User: Here is a family 2 glycosyl transferase from Bacillaceae, possibly a single domain, and a nanobody designed against it.

Target: MKTRIERTEEVVDQLPLVSVLIPTYNRPRFFEEALCSVLEQTYPNIEIIVGDDSTNDETEKVLQKYLCDHSNIIYIKNSSTLGQFENALMLFHEANGEYINFFNG

Starting design: QVQLVESGGGSVQAGGSLRLSCAASGSPISKYLMAWFRQAPGKGREGVAVIRGATFYADAVKGRFTISQDNAKNTLYLQMNSLKPEDTAMYYCAAVKPGSYLERGLGDKLFDYWGQGTQVTVSS

Predicted complex (target, then binder):
């Protein structure tokens, strides 16, 4: 594992990081479809940042199924609903990638 | 530090078009999260559009406004089509280097660098 982690880090340094931004609000089924679509991608150097503007924990429950197998998922639950534009601003600001892909969930 | 200067504002009849420009100096805009904000009289400053490779728009302007940037000219643009009287406002270009969201405010408080604004007036 340590050797593979080091090789993964070296590959990541050579390939541009892509941030896939997934804002979501009270649509856990649509969120899961969006997440699965992103997880099917073969590009190796991605981070997935979820901005959860929901008023309940249903999206978080859906995400739990994926966290064991996908260490590149960053989940942000907004403490109060920010609204679509503010949630998007937060995601654009938090992204670390050289390239940004915005993917509604 | 980046300095931002807007231009391209003016008066136009409803249904018309304007293109705003934001000329930047001192630093490449390619390193920033760039946005347009606007402020109508008696109202708070509200986000219009944001760009960092990808784009996002406020609902009120979707399909009518297009944000773009030309990194070679170090310039941010806002193409405004199908203008409505409700679009009347002072329009501002804003920039911030991306970083921890937890250390910053929301909306316009997220942005460190601002232009002086350019007035857009849409008559019916």
């Amino acid at each position: 594992m340590k050797t593979r982690i080091e090789r993964t880090e070296e590959v990541v340094d050579q390939l541009p990081l892509v941030s896939v931004l997934i804002p979501t609000y009270n649509r856990p089924r649509f969120f899961e479809e969006a997440l699965c679509s992103v997880l099917e991608q073969t590009y190796p150097n991605i981070e997935i940042i979820v901005g959860d503007d929901s008023t309940n924990d249903e999206t978080e429950k859906v995400l739990q199924k994926y966290l064991c197998d996908h260490s590149n998922i960053i989940y942000i639950k907004n403490s109060s609903t920010l609204g679509q534009f503010e949630n998007a601003l937060m995601l654009f600001h938090e992204a670390n990638g050289e390239y940004i892909n915005f993917f509604n969930g | 530090q980046v300095q931002l200067v807007e231009s391209g504002g003016g008066s136009v009849q409803a249904g018309g078009s304007l293109r705003l420009s934001c000329a930047a100096s001192g630093s490449p805009i390619s390193k920033y999260l760039m946005a347009w904000f606007r402020q109508a009289p008696g109202k708070g400053r509200e986000g219009v559009a944001v760009i960092r490779g990808a784009t996002f728009y406020a609902d009120a302007v979707k399909g009518r406004f297009t944000i773009s940037q030309d990194n070679a000219k170090n310039t941010l643009y806002l193409q405004m089509n199908s203008l409505k009287p409700e679009d009347t406002a002072m329009y501002y270009c804003a920039a911030v280097k991306p970083g921890s969201y937890l250390e910053r405010g929301l909306g316009d408080k997220l942005f460190d660098y601002w232009g002086q604004g350019t007035q857009v007036t849409v008559s019916s």

How does the nanobody sit?

Reply: The structures and binding outcomes here are all computed, not measured. Numbering is sequential along each chain, not an antibody scheme.

The binder lies along the target's Q84–E94 helix. CDR1's L33 meets target F92 and H93. CDR2's R52 and F56 span the helix and neighbouring strand residues I100 and F102, while CDR3 covers target E86, L89 and H93.

User: True or false: with R52F/Y101F, the binder no longer binds as well.

Reply: False; predicted binding improves, and both substitutions carry forward. R52 hydrogen-bonded to the backbone of target F92, A95 and G97. The binder repositions, with F52 among target F92, I100 and F102, a hydrophobic patch that plausibly suits a ring. Binder residue 101 moves from target E94 to F92 and H93.

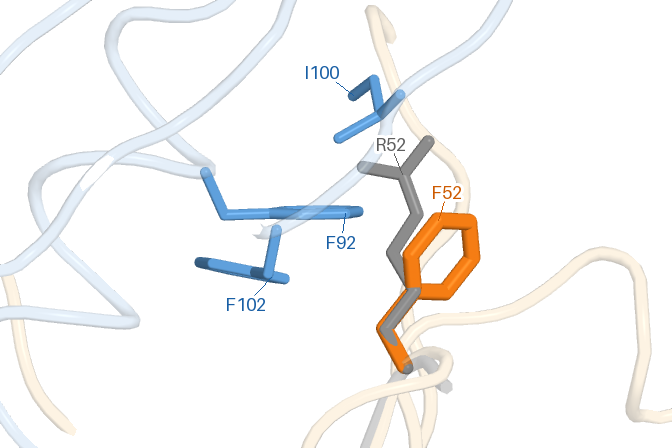
R52F near target F92, I100 and F102, with the old binder overlaid on the new pose (old side chain gray, new orange, target blue). Only one of the repeated predictions is pictured each time, with dashes for its possible hydrogen bonds; the text goes by what most predictions agree on, which may be fewer bonds.

User: Label F56I/L102Y/L110Y as gain, loss or neutral against the best design so far.

Reply: A large predicted loss, with no reliable placement on the target. F56 lay against target P23, Q84, A88 and F102, and L110 against L89 and H93; binder L102 had no consistent partner. Either hydrophobic contact may be disrupted.

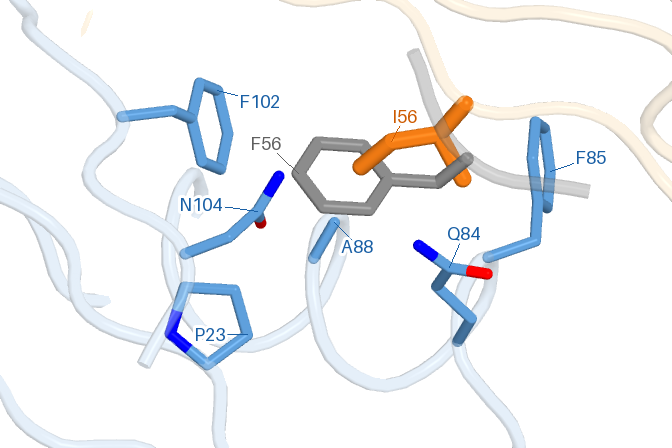
F56I near target P23, Q84, A88 and F102.

User: Help me understand how L33Y/R104K affects recognition.

Reply: Predicted recognition suffers badly. Binder residue 33 still meets target F92, and 104 keeps its backbone hydrogen bond to H93. Binder P98 loses target I100, but the contacts hardly explain such a drop.

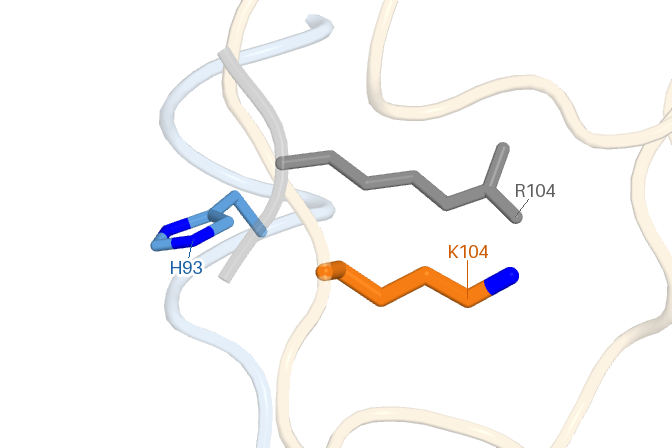
R104K beside target H93.

User: Choose one label for T55N/F56V: beneficial, detrimental or neutral.

Reply: Strongly detrimental, as modelled. Binder residue 55 loses its faint contact with target Q84. Valine keeps target Q84, A88 and F102 but misses P23, probably being too short. Binder Y57's backbone hydrogen bond to Q84 also disappears, though K62 forms one to that residue.

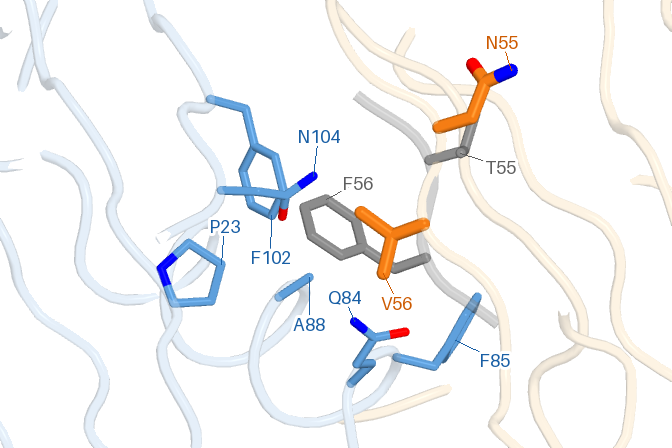
T55N/F56V near target P23, Q84, A88 and F102.

User: Determine whether binding rises after V50Y/F101S.

Reply: No, predicted binding falls steeply, and the complex becomes uncertain. Tyrosine may crowd the spot where V50 met target F85 and L89, while serine removes the ring beside target F92 and H93.

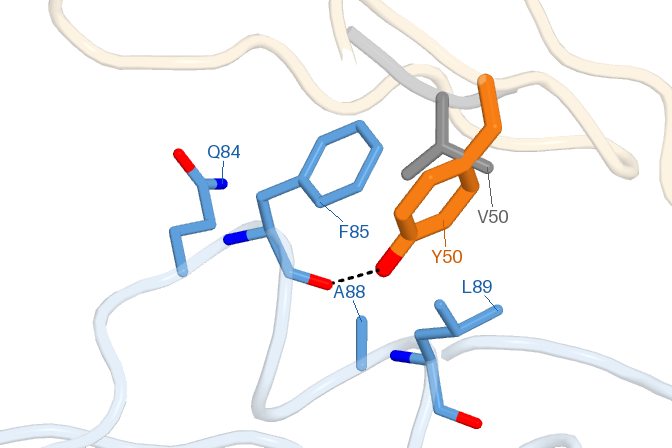
V50Y near target F85 and L89.

User: True or false: L33I/Y57H/L102F weakens binding.

Reply: True, it is predicted to bind less well. I33 still meets target F92, H57 keeps the backbone hydrogen bond to Q84, and binder residue 102 remains unengaged. The contacts leave the decline unexplained.

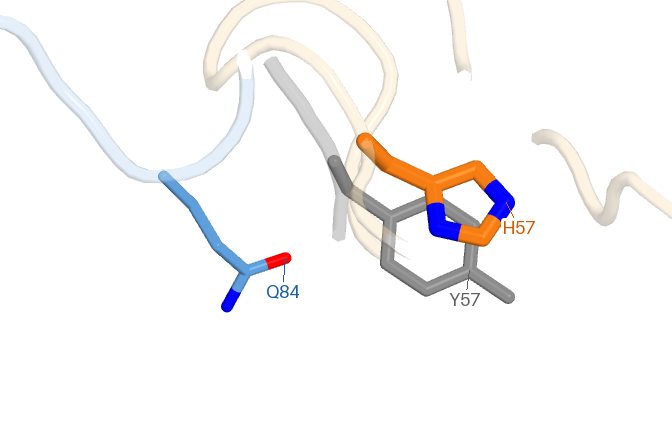
Y57H beside target Q84.

User: Is F56I/F101Y a gain, a loss or neutral?

Reply: A large predicted loss, without a dependable binding position. Binder residue 101, beside target F92 and H93, merely regains its starting tyrosine. Suspicion falls more on isoleucine, which may fill the space between target P23 and F102 poorly.

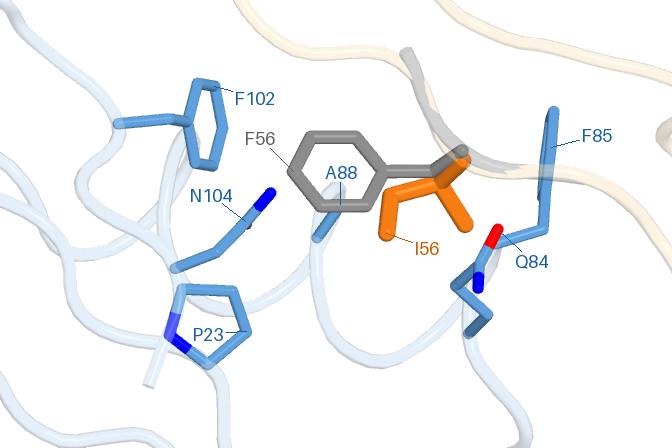
F56I, overlaid on the earlier pose, near target P23, A88 and F102.

User: What does F101H/F111I do to recognition?

Reply: Predicted recognition looks essentially the same, so neither substitution is kept. Binder H101 leaves target F92 and only grazes H93, while I111 loosens the contact with target L89. Neither phenylalanine seems essential here.

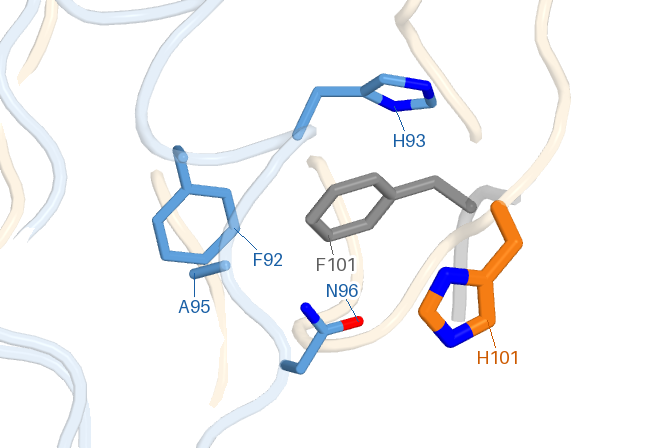
F101H near target F92 and H93.

User: Is G53N/G99N beneficial, detrimental or neutral?

Reply: Beneficial in the predictions, making this the best design so far. Neither glycine had a consistent partner. N53 now hydrogen-bonds to target N101 and the F102 backbone; N99 meets target N96 and bonds to the G97 backbone. Small amides plausibly suit these exposed polar groups, though their shares cannot be separated.

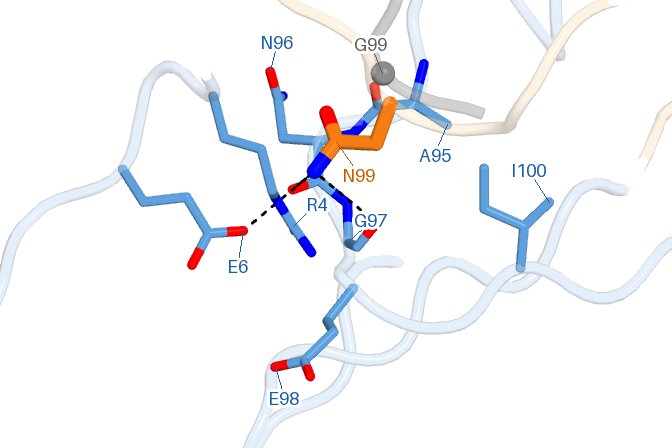
G99N near target N96 and G97.

User: Does binding rise after V96I/S100F?

Reply: No, it is predicted to fall sharply. I96 presses closer to target F92 than valine did, but binder F52 loses that residue, suggesting competition for space. The previously unengaged binder position 100 only brushes target E6.

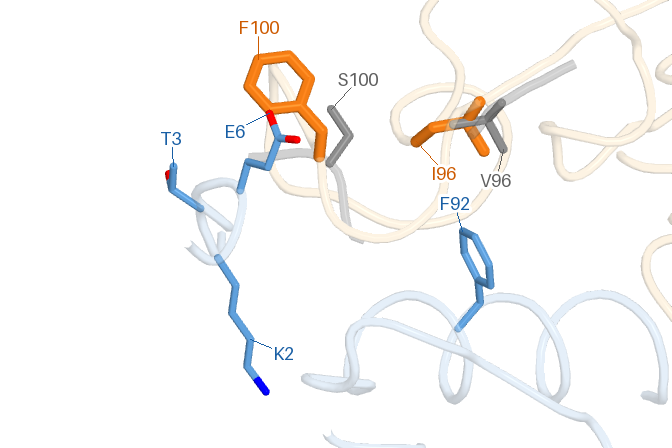
V96I/S100F near target E6 and F92.

User: True or false: the binder fares less well with F56W/N99I/S100L.

Reply: True, far less well in the model, which finds no convincing arrangement. Tryptophan may overfill F56's site between target P23 and F102, and isoleucine lacks the amide N99 offered target G97. Binder S100 had no regular contact to lose.

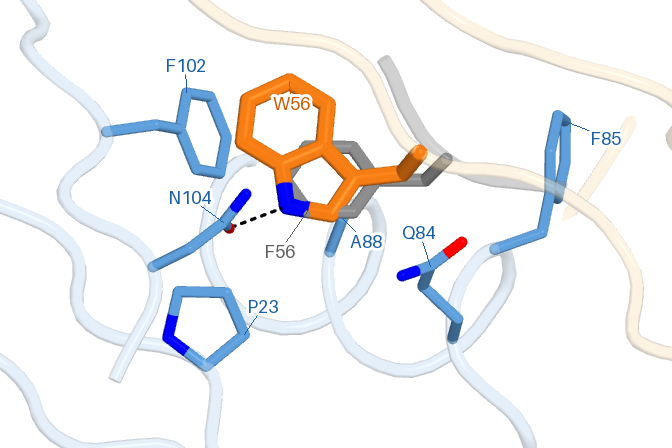
F56W near target P23, A88 and F102.

User: Label K97R/S100F as gain, loss or neutral.

Reply: A predicted loss. Binder R97 skims target F92 as lysine did, and F100, like serine, finds no lasting partner. Nothing in these contacts accounts for it.

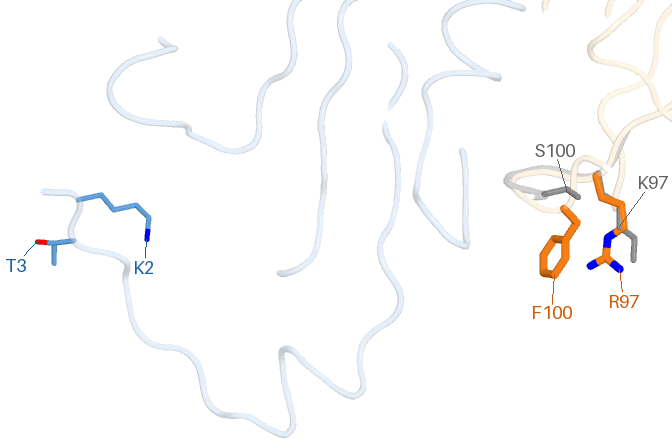
K97R/S100F near target K2 and T3.

User: How does F56L/L106F affect recognition?

Reply: Predicted recognition suffers greatly, and the placement becomes unreliable. L106 only lightly met target L89, M90 and H93. A ring there could interfere, but F56 is again replaced, and leucine may not reproduce its flat fit against target P23 and F102.

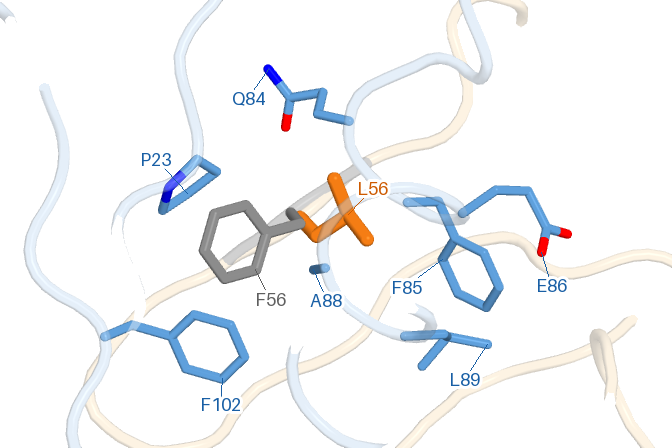
F56L, overlaid on the earlier pose, near target P23, A88 and F102.

User: Choose a label for F52L/F111P: beneficial, detrimental or neutral.

Reply: Detrimental, by prediction. L52 retains target F92, I100 and F102, but binder N53 loses its hydrogen bond to target N101. P111 and neighbouring L110 both leave target L89, perhaps because proline reshapes CDR3.

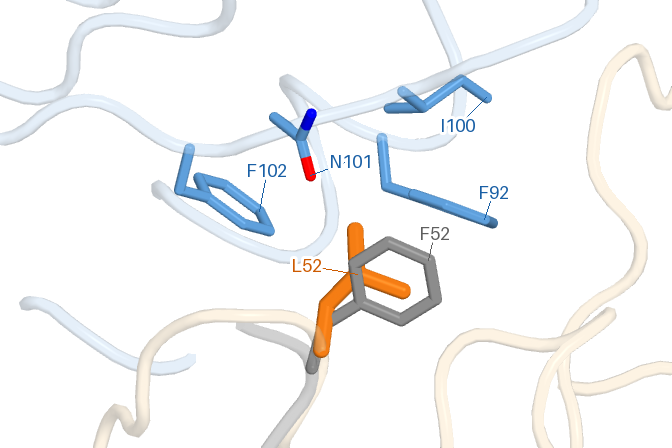
F52L near target F92, I100 and F102.

User: Determine whether N53Q/Y113E raises binding.

Reply: No, computed binding drops far. Glutamine bonds to the backbone of target I100 and F102 but gives up N101, so its extra length may misplace the amide. Binder residue 113 stays off the interface, though its new charge could matter indirectly.

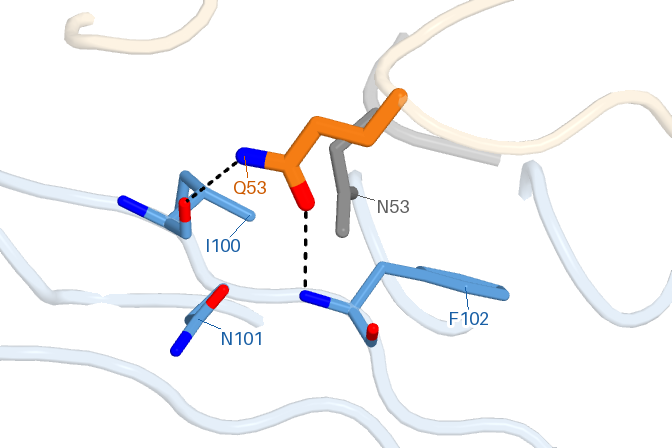
N53Q near target I100, N101 and F102.

User: True or false: F52R/G105L costs binding.

Reply: True, a great deal in the predictions. Arginine recovers its backbone hydrogen bonds to target F92, A95 and G97, but the binder moves. Its F37 leaves target F85, N53 leaves N101, and residue 105 loses a glancing contact with H93. The restored bonds apparently cannot compensate.

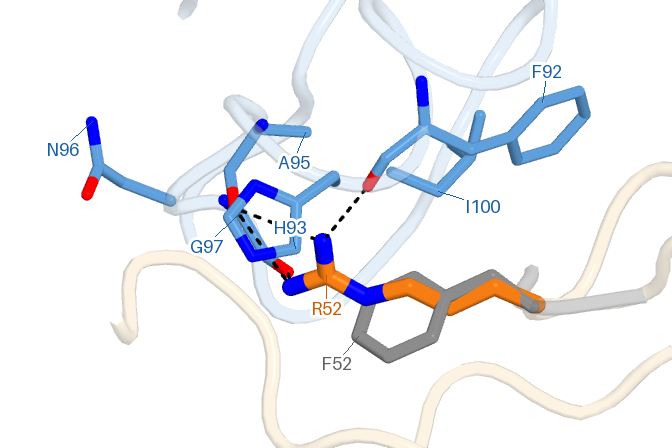
F52R near target F92, A95 and G97, with the old binder overlaid on the new pose.

User: Gain, loss or neutral for L33P/F101Y/F111M?

Reply: A large predicted loss. P33 keeps target F92 and M111 keeps L89, but binder residue 101, by now against target T3 and R4, disengages. The binder resettles, separating F52 from target F102 and breaking N53's bond to N101, which may explain the decline.

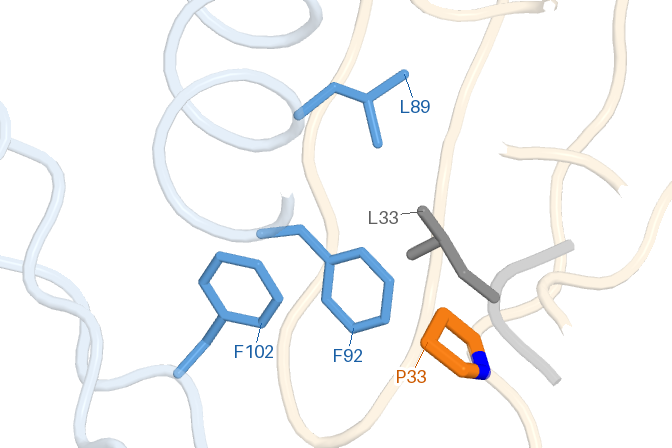
L33P near target L89, F92 and F102.

User: Help me understand the effect of S100F/L102P/L110G on recognition.

Reply: Predicted recognition improves, and all three are kept. Previously unengaged, binder F100 lies along target E94, A95 and N96, and P102 brushes H93 and E94. G110 trades leucine's contact with target L89 for a backbone hydrogen bond to H93. Since S100F appeared in two poorer designs, proline and glycine may reshape CDR3 so the ring can settle.

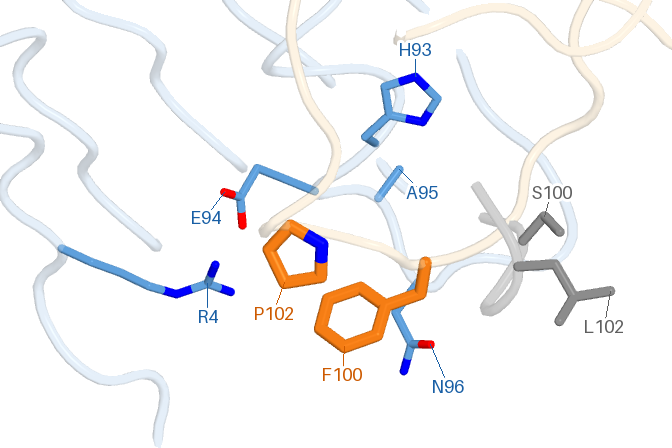
S100F/L102P near target H93, E94, A95 and N96, with the old binder overlaid on the new pose.

User: Which design is best overall?

Reply: That last one, carrying R52F/G53N/G99N/S100F/Y101F/L102P/L110G. Its modelled interface is confident, and its predicted binding far exceeds the starting design's.

Final design: QVQLVESGGGSVQAGGSLRLSCAASGSPISKYLMAWFRQAPGKGREGVAVIFNATFYADAVKGRFTISQDNAKNTLYLQMNSLKPEDTAMYYCAAVKPNFFPERGLGDKGFDYWGQGTQVTVSS

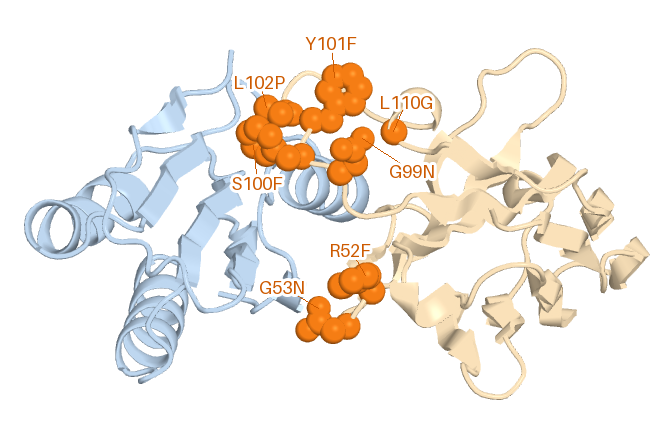
The final complex, target pale blue and binder pale orange, with changed side chains as orange spheres.

User: What does this target want from a binder?

Reply: The predictions favor hydrophobic cover for its helix and adjoining strands: binder F52 against target F92, I100 and F102, F56 against P23, Q84, A88 and F102, and compact V50 against F85. Around that core, they favor asparagine at binder 53, beside target N101 and F102, and backbone hydrogen bonds to Q84, E86 and H93. Binder F100 suits target E94–N96 when accompanied by P102 and G110.

They discourage replacing binder F56, since isoleucine, valine, leucine and tryptophan all accompany large losses. Arginine at 52, glutamine at 53 and extra bulk at 50 or 96 also look unfavorable. Every substitution comes with others, so each single-position preference remains an inference.